User: Which surface of the target, a DUF2750 domain-containing protein from Bacillales, does this nanobody cover?

Target: MKFIKKFVNKYFSNDMDIFADRLGYCTWSEAKADTFHIFIQPPDLDWYITKLPDNSWAVWNEEGYSPFAFQIFPTWYEAIRTLRNVFEEGNIPEEYWGPEGYENGDDPFSKLPDKSKKIKF

Starting nanobody: EVQLLESGGGEVQPGGSLRLSCAASGFTLSSYATHWYRQAPGKQREWVSTINIFGHTTYAESVKGRFTISRDNAKNTLYLQMSSLRAEDTAVYYCARLNIGGEIEFVWGQGTLVTVKP

Structure prediction before any mutation:
């Protein structure tokens, strides 16, 4: 285990596996599967919410270097509302808002996202 | 306490130049993406330019080729060099950073007014 973990960390040489570990996942691939893109803050700062293994929700963005800062919320609804407030405060054009995990007509503020409906599946 | 303080605004003729400054305190400027925004009278605040932690710069289409964002890490100061100014550039200019480690919110400066005479 220690040798395999050290080898994997060396090969990926990346703070993304460290970030995944801080979120409670074994690998970034697993954390990514439970991560939902929410909006783009222009020009290119992506904002995400990740469902954590303890059923809480982490809000984060790609500002800085991995491992990224994040804030944990007990519910999706608190997380997504917090991000909507950031989006509106920044006066970001509505075309940049697009929470993953939904079909047309779904309301992200009243319905949990479904990872099977993410573009990257 | 994270603070951003803009200066350098003023009146200028069309085609003129100005350099805006944003002194940052409470954080290391080069450890975060930092931005310039502007708000013209009666309009919504709009994004102008960003410099990320790697030093990569990007610009709104309306200012490309005329504005240059930069920073001086020793002075912990963000700059916006504006040239070829036009009447539509008249606005209050703000520097900004997002805060995520506590409350997730924008941190704005007080703004500095740029007036390009018609």
């Amino acid at each position: 285990m220690k040798f395999i973990k050290k080898f994997v960390n060396k090969y990926f040489s990346n703070d993304m596996d460290i970030f995944a570990d801080r979120l409670g996942y074994c690998t970034w691939s697993e954390a990514k599967a439970d991560t939902f893109h929410i909006f783009i803050q222009p020009p290119d700062l992506d904002w995400y919410i990740t469902k954590l293994p303890d059923n809480s929700w982490a809000v984060w963005n790609e500002e800085g270097y991995s491992p990224f800062a994040f804030q944990i919320f007990p519910t999706w609804y608190e997380a997504i509302r917090t991000l909507r407030n950031v989006f509106e405060e920044g006066n970001i054009p509505e075309e940049y808002w697009g929470p993953e995990g939904y079909e047309n007509g779904d309301d992200p503020f009243s319905k949990l996202p479904d990872k099977s409906k993410k573009i990257k599946f | 306490e994270v603070q951003l303080l803009e200066s350098g605004g003023g009146e200028v003729q069309p085609g003129g130049s100005l350099r805006l400054s944003c002194a940052a305190s409470g954080f290391t400027l080069s450890s975060y993406a930092t931005h310039w925004y502007r708000q013209a009278p009666g309009k919504q605040r709009e994004w102008v330019s960003t410099i990320n932690i790697f030093g990569h710069t990007t610009y709104a289409e309306s200012v490309k080729g005329r504005f240059t964002i930069s920073r001086d890490n020793a002075k912990n100061t963000l700059y916006l060099q504006m040239s070829s100014l036009r009447a539509e550039d008249t606005a209050v200019y703000y520097c900004a950073r997002l805060n995520i480690g506590g409350e997730i919110e924008f941190v704005w400066g007080q703004g500095t007014l740029v007036t390009v005479k018609p």

Model: It covers a largely hydrophobic patch formed by the target's strands (Trp47, Val59, Phe73) and a helix (Thr82 to Gly90), plus loops around Pro43 and Glu63. Numbering is sequential along each chain, with no antibody scheme. All structures and outcomes here are computed predictions, not measurements.

User: What do the binder mutations Thr50Phe and Glu105Asn do together?

Model: Thr50 in CDR2 rests on target Pro43, while Glu105 in CDR3 grazes the helix. The mutant is expected to be a weaker binder than the start, which stays the running best. It has no reliable pose; phenylalanine may crowd Pro43, but either mutation could be responsible.

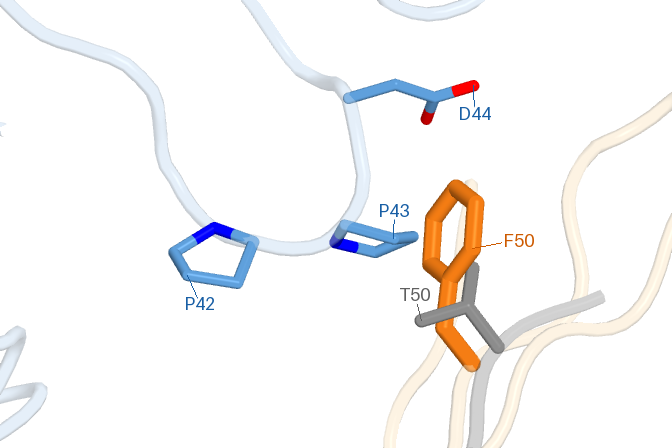
Thr50Phe near target Pro43 and Asp44, with the old side chain gray, the new one orange and target residues blue. Dashes in these pictures mark polar contacts in a single prediction; the description keeps to bonds found in a majority of the models.

User: And Leu98Ile?

Model: Leu98 in CDR3 touches target Gln41 and Trp47. This is expected to be a stronger binder and becomes the running best. Ile98 keeps only the Trp47 contact, and binder Ile53 leaves target Tyr65. The contacts don't explain the gain, though isoleucine's branching may fit better.

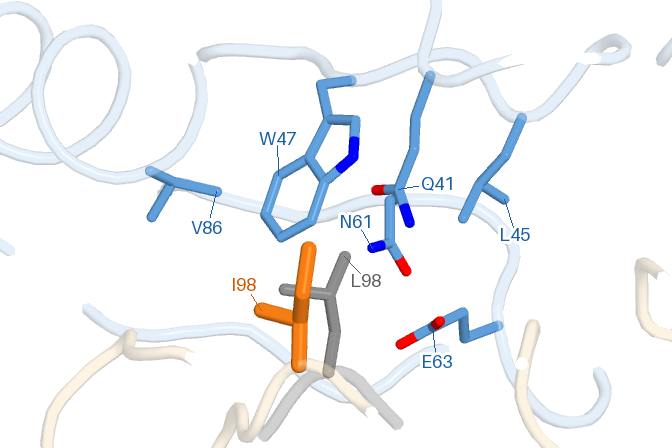
Leu98Ile beside target Gln41 and Trp47.

User: What about Phe54Gln?

Model: In the running best, Phe54 of CDR2 has no lasting target contact. Predicted binding is about the same, so phenylalanine stays. Glutamine finds no partner either, which probably explains the indifference.

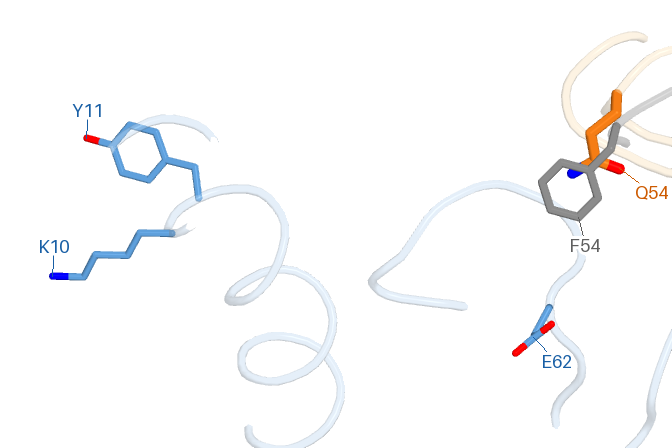
Phe54Gln with target Lys10, Tyr11 and Glu62.

User: How does Ile98Gln fare?

Model: Ile98 lies against target Trp47. A much weaker binder is expected, with no dependable placement. A polar amide probably suits that aromatic surface poorly.

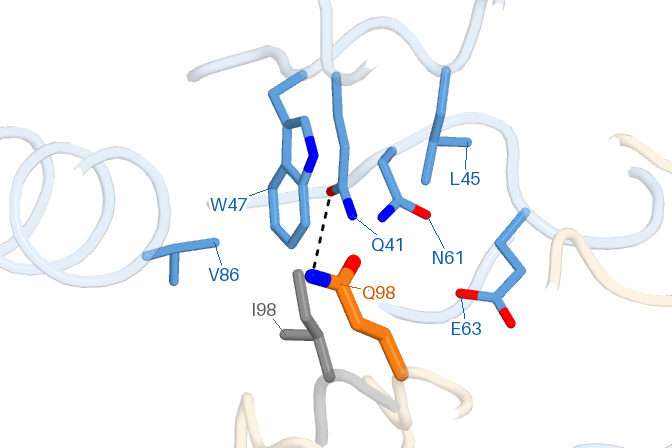
Ile98Gln near target Leu45 and Trp47.

User: What happens with Phe106His?

Model: Phe106 in CDR3 covers Val86, Glu89 and Gly90 on the target helix. The mutant is expected to be a far weaker binder. Its pose is uncertain, but a smaller, more polar ring may cover the helix less well.

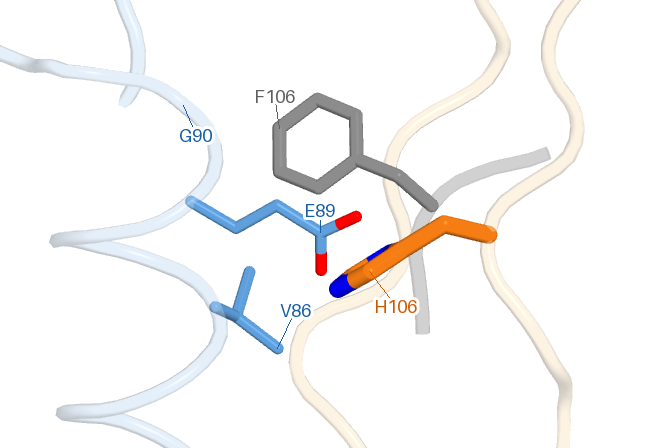
Phe106His laid onto the earlier pose, by target Val86, Glu89 and Gly90.

User: And Tyr32Asn?

Model: Tyr32 in CDR1 leans on target Glu63. Expected binding is essentially unchanged, and tyrosine stays. Asparagine still reaches Glu63, so the ring seems dispensable. Elsewhere, binder Phe54 meets target Tyr65, while binder Gly102 loses its backbone hydrogen bond to target Gln71.

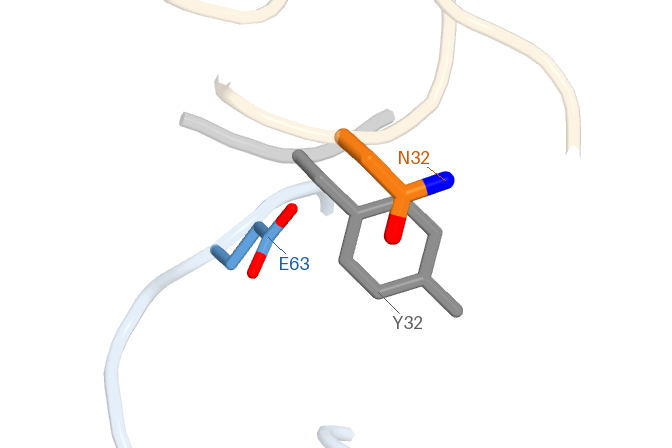
Tyr32Asn beside target Glu63.

User: What about Phe54Tyr with Phe106Tyr?

Model: Phe54 has no stable partner, and Phe106 sits on the target helix. The pair is expected to give a weaker binder. Tyr54 remains unengaged, while Tyr106 keeps the helix contacts and adds hydrogen bonds to the backbone of target Val86 and Gly90. Stripping water from the hydroxyl might cost more than those bonds return, but neither mutation is isolated.

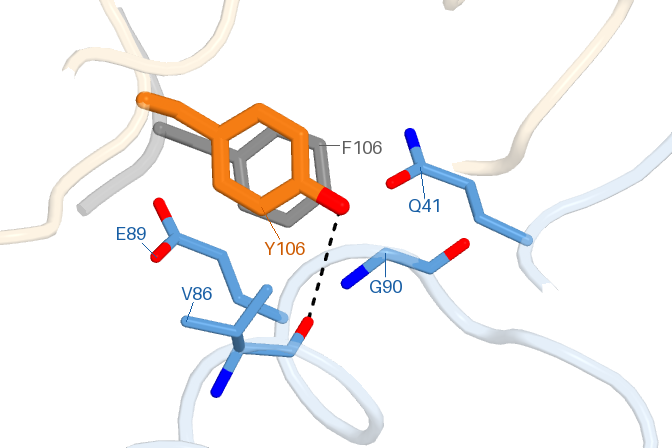
Phe106Tyr against target Val86, Glu89 and Gly90.

User: And Ala33Ser with Gly101Tyr?

Model: The backbone of Ala33 in CDR1 hydrogen-bonds to target Glu63, and Gly101 in CDR3 brushes target Gln71. A stronger binder is expected, so both mutations join the running best. Ser33 keeps the backbone bond, and Tyr101 settles against target Ala69. That added packing may help, though the credit cannot be divided.

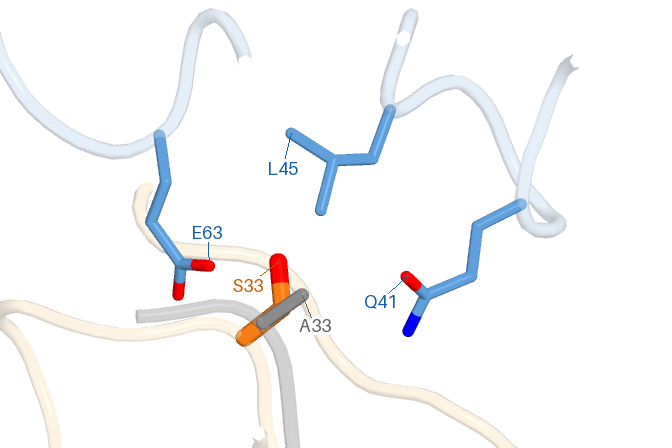
Ala33Ser near target Gln41, Leu45 and Glu63.

User: What do His56Ile and Ile104Gln do?

Model: His56 in CDR2 skims target Pro43 and Asp44, while Ile104 in CDR3 nestles among target Trp47, Val59, Gln71, Phe73 and Thr82. This mutant is expected to be a much weaker binder. No clear pose emerges. An amide in that mostly hydrophobic pocket is the likelier cause, though His56Ile may contribute.

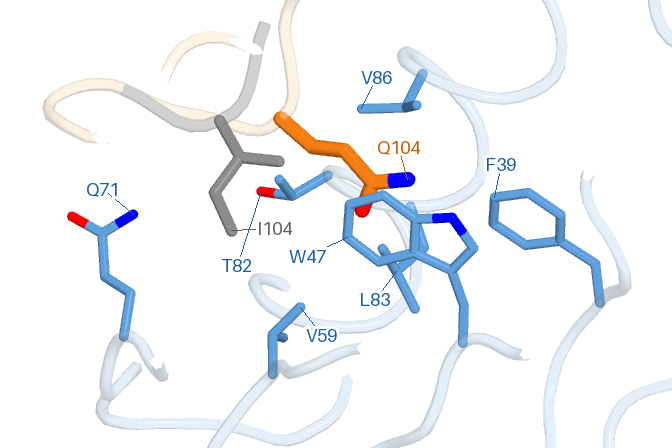
Ile104Gln laid onto the earlier pose, among target Trp47, Val59 and Thr82.

User: How about Phe106Leu?

Model: Phe106 spans target Val86, Glu89 and Gly90. With leucine, a far weaker binder is expected, and its placement is unresolved. Hydrophobicity alone seems insufficient; the helix may need a broad, flat ring.

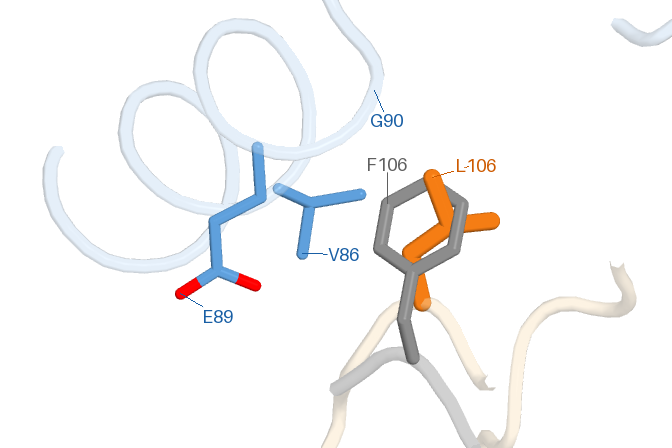
Phe106Leu by target Val86, Glu89 and Gly90.

User: And Ser31Arg with Tyr32Lys?

Model: In CDR1, Ser31 lightly touches target Glu63 and Gly64, and Tyr32 rests on Glu63. The result is expected to be a weaker binder. Arg31 contacts target Tyr65 and bonds backbone to backbone with Gly64, while Lys32 stays on Glu63. Binder Phe106 gains a backbone hydrogen bond to target Glu89, but binder His35 loses its bond to target Gln41. That loss may matter, and neither new charge forms a salt bridge in return.

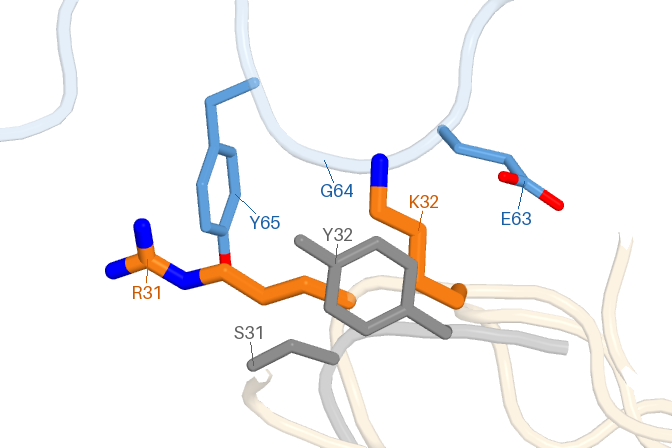
Ser31Arg and Tyr32Lys beside target Glu63, Gly64 and Tyr65.

User: What does Ser33Leu do?

Model: Ser33 holds target Glu63 through its backbone. A comparable binder is expected, so serine stays. Leucine keeps that bond and adds contact with target Leu45 and Glu63, suggesting the backbone matters more here than the side chain.

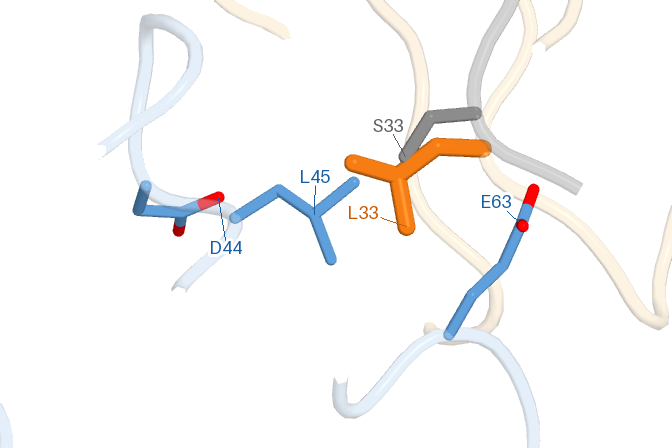
Ser33Leu near target Leu45 and Glu63.

User: What about His35Arg with Phe106Gly?

Model: His35 in CDR1 hydrogen-bonds to target Gln41, and Phe106 lies along the helix. The mutant is expected to be a far weaker binder, without a trustworthy pose. Glycine removes the ring and arginine may disrupt the bond; either could account for it.

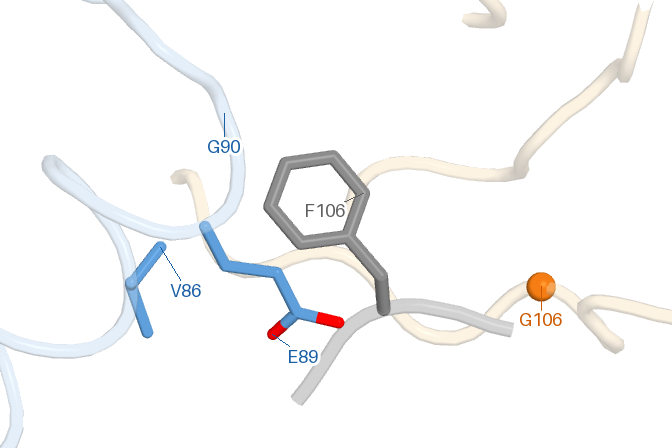
Phe106Gly laid onto the earlier pose, by target Val86, Glu89 and Gly90.

User: And Ile98Lys?

Model: Ile98 contacts target Trp47. Lysine is expected to make a much weaker binder, with no settled pose. As with glutamine, burying a polar group here is probably costly.

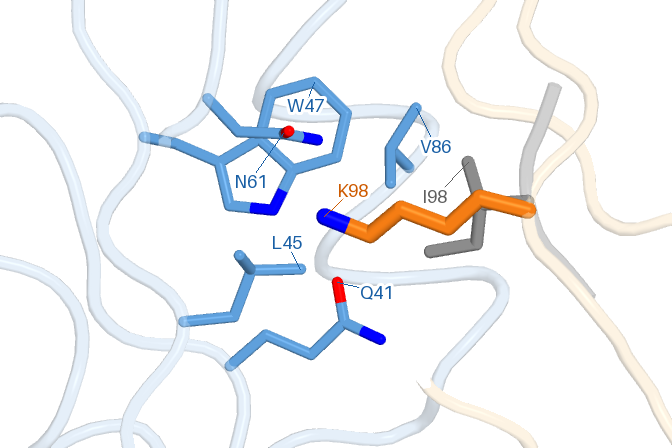
Ile98Lys laid onto the earlier pose, near target Trp47 and Val86.

User: How do Ile104Tyr and Glu105His fare?

Model: Ile104 fills the pocket by target Trp47, Val59 and Phe73, while Glu105 hardly reaches target Glu89. A far weaker binder is expected, and it cannot be placed reliably. Tyrosine may be too bulky for the pocket, although the histidine could share the blame.

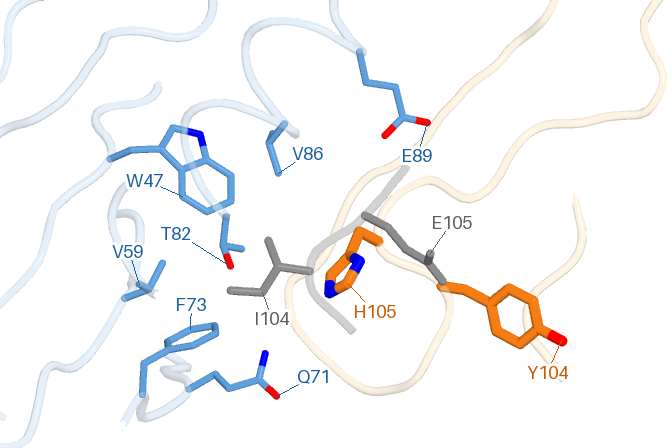
Ile104Tyr and Glu105His laid onto the earlier pose, near target Trp47, Phe73 and Glu89.

User: What about Ser31Asp?

Model: Ser31 only grazes target Glu63 and Gly64. Predicted binding holds level, and serine stays. Aspartate makes no persistent contact, so its charge probably faces solvent.

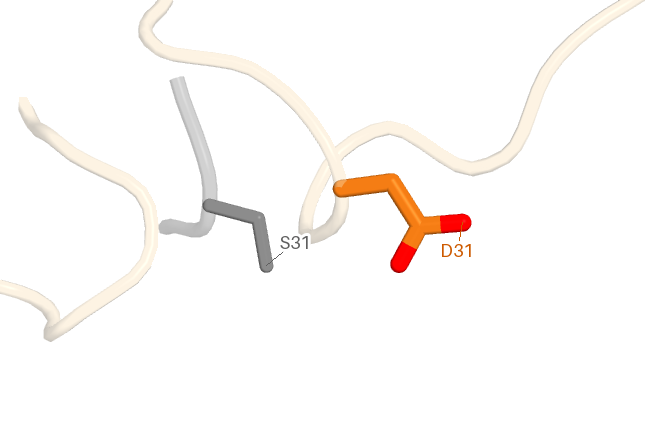
Ser31Asp, with no target residue close enough to draw.

User: And Phe106Trp?

Model: Phe106 rests on target Val86, Glu89 and Gly90. This mutant is expected to be a stronger binder and becomes the running best. Trp106 keeps those contacts and hydrogen-bonds to the Val86 backbone, though binder Trp108 loses its packing against Glu89. Tyrosine also bonded there, so the advantage may lie in combining a donor with a larger, mostly nonpolar ring.

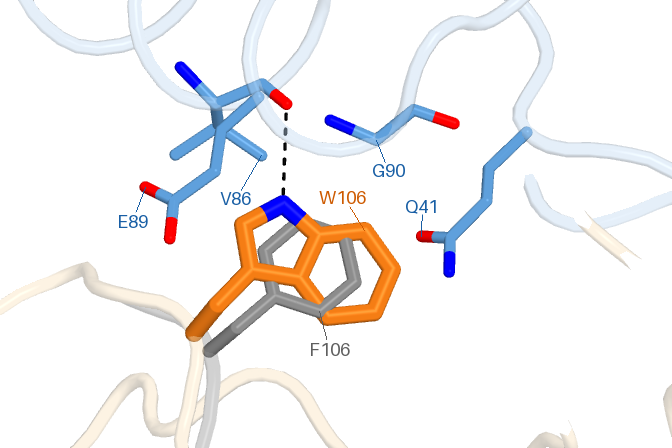
Phe106Trp against target Val86, Glu89 and Gly90.

User: What does His56Arg do?

Model: His56 makes glancing contact with target Asp44. An equivalent binder is expected, so histidine stays. Arginine forms a salt bridge with Asp44, perhaps too exposed to water to add much.

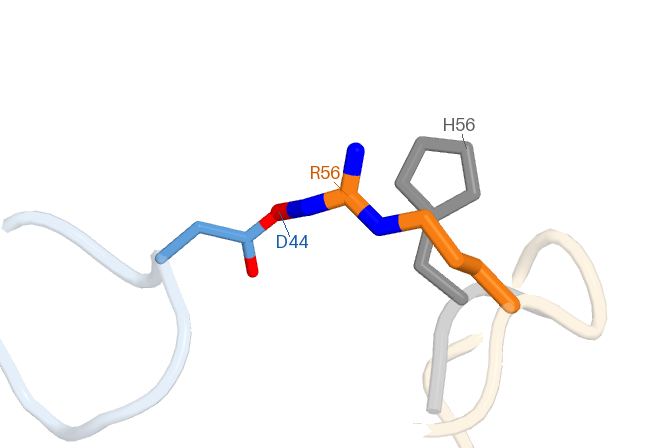
His56Arg beside target Asp44.

User: Which design is best overall?

Model: The one carrying Ala33Ser, Leu98Ile, Gly101Tyr and Phe106Trp. It is expected to be a much stronger binder than the start, with moderate confidence in its modelled interface.

Its sequence: EVQLLESGGGEVQPGGSLRLSCAASGFTLSSYSTHWYRQAPGKQREWVSTINIFGHTTYAESVKGRFTISRDNAKNTLYLQMSSLRAEDTAVYYCARINIYGEIEWVWGQGTLVTVKP

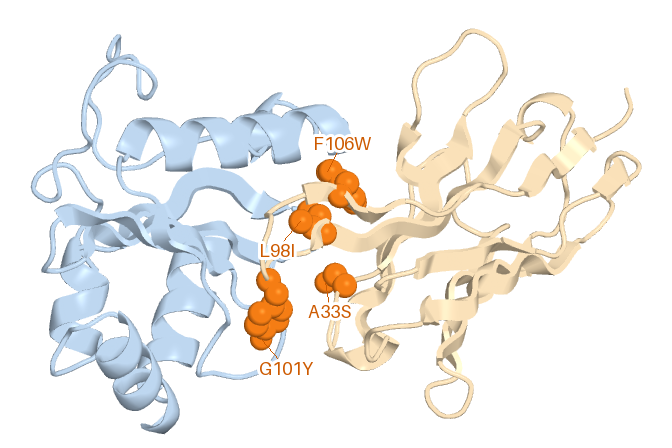
The final complex, target pale blue and binder pale orange, with side chains that differ from the start as orange spheres.

User: What does this target want from a binder?

Model: The predictions favor a closely fitted hydrophobic CDR3: Ile98 against target Trp47, Ile104 in the pocket by target Val59 and Phe73, and a large aromatic at 106, preferably tryptophan, on the helix. The case for Ile104, like that for Ser33 and Tyr101, rests on paired mutations. Around this core, binder His35 hydrogen-bonds to target Gln41, and the backbones of binder Ser33 and Gly102 bond to target Glu63 and Gln71, respectively.

They disfavor polar or charged side chains at binder position 98, smaller ones at 106, and probably polar or bulky ones at 104. Positions 31, 32, 33, 54 and 56 tolerate the single mutations tried without predicted gain, even with a new salt bridge, but placing positive charges at both 31 and 32 is best avoided.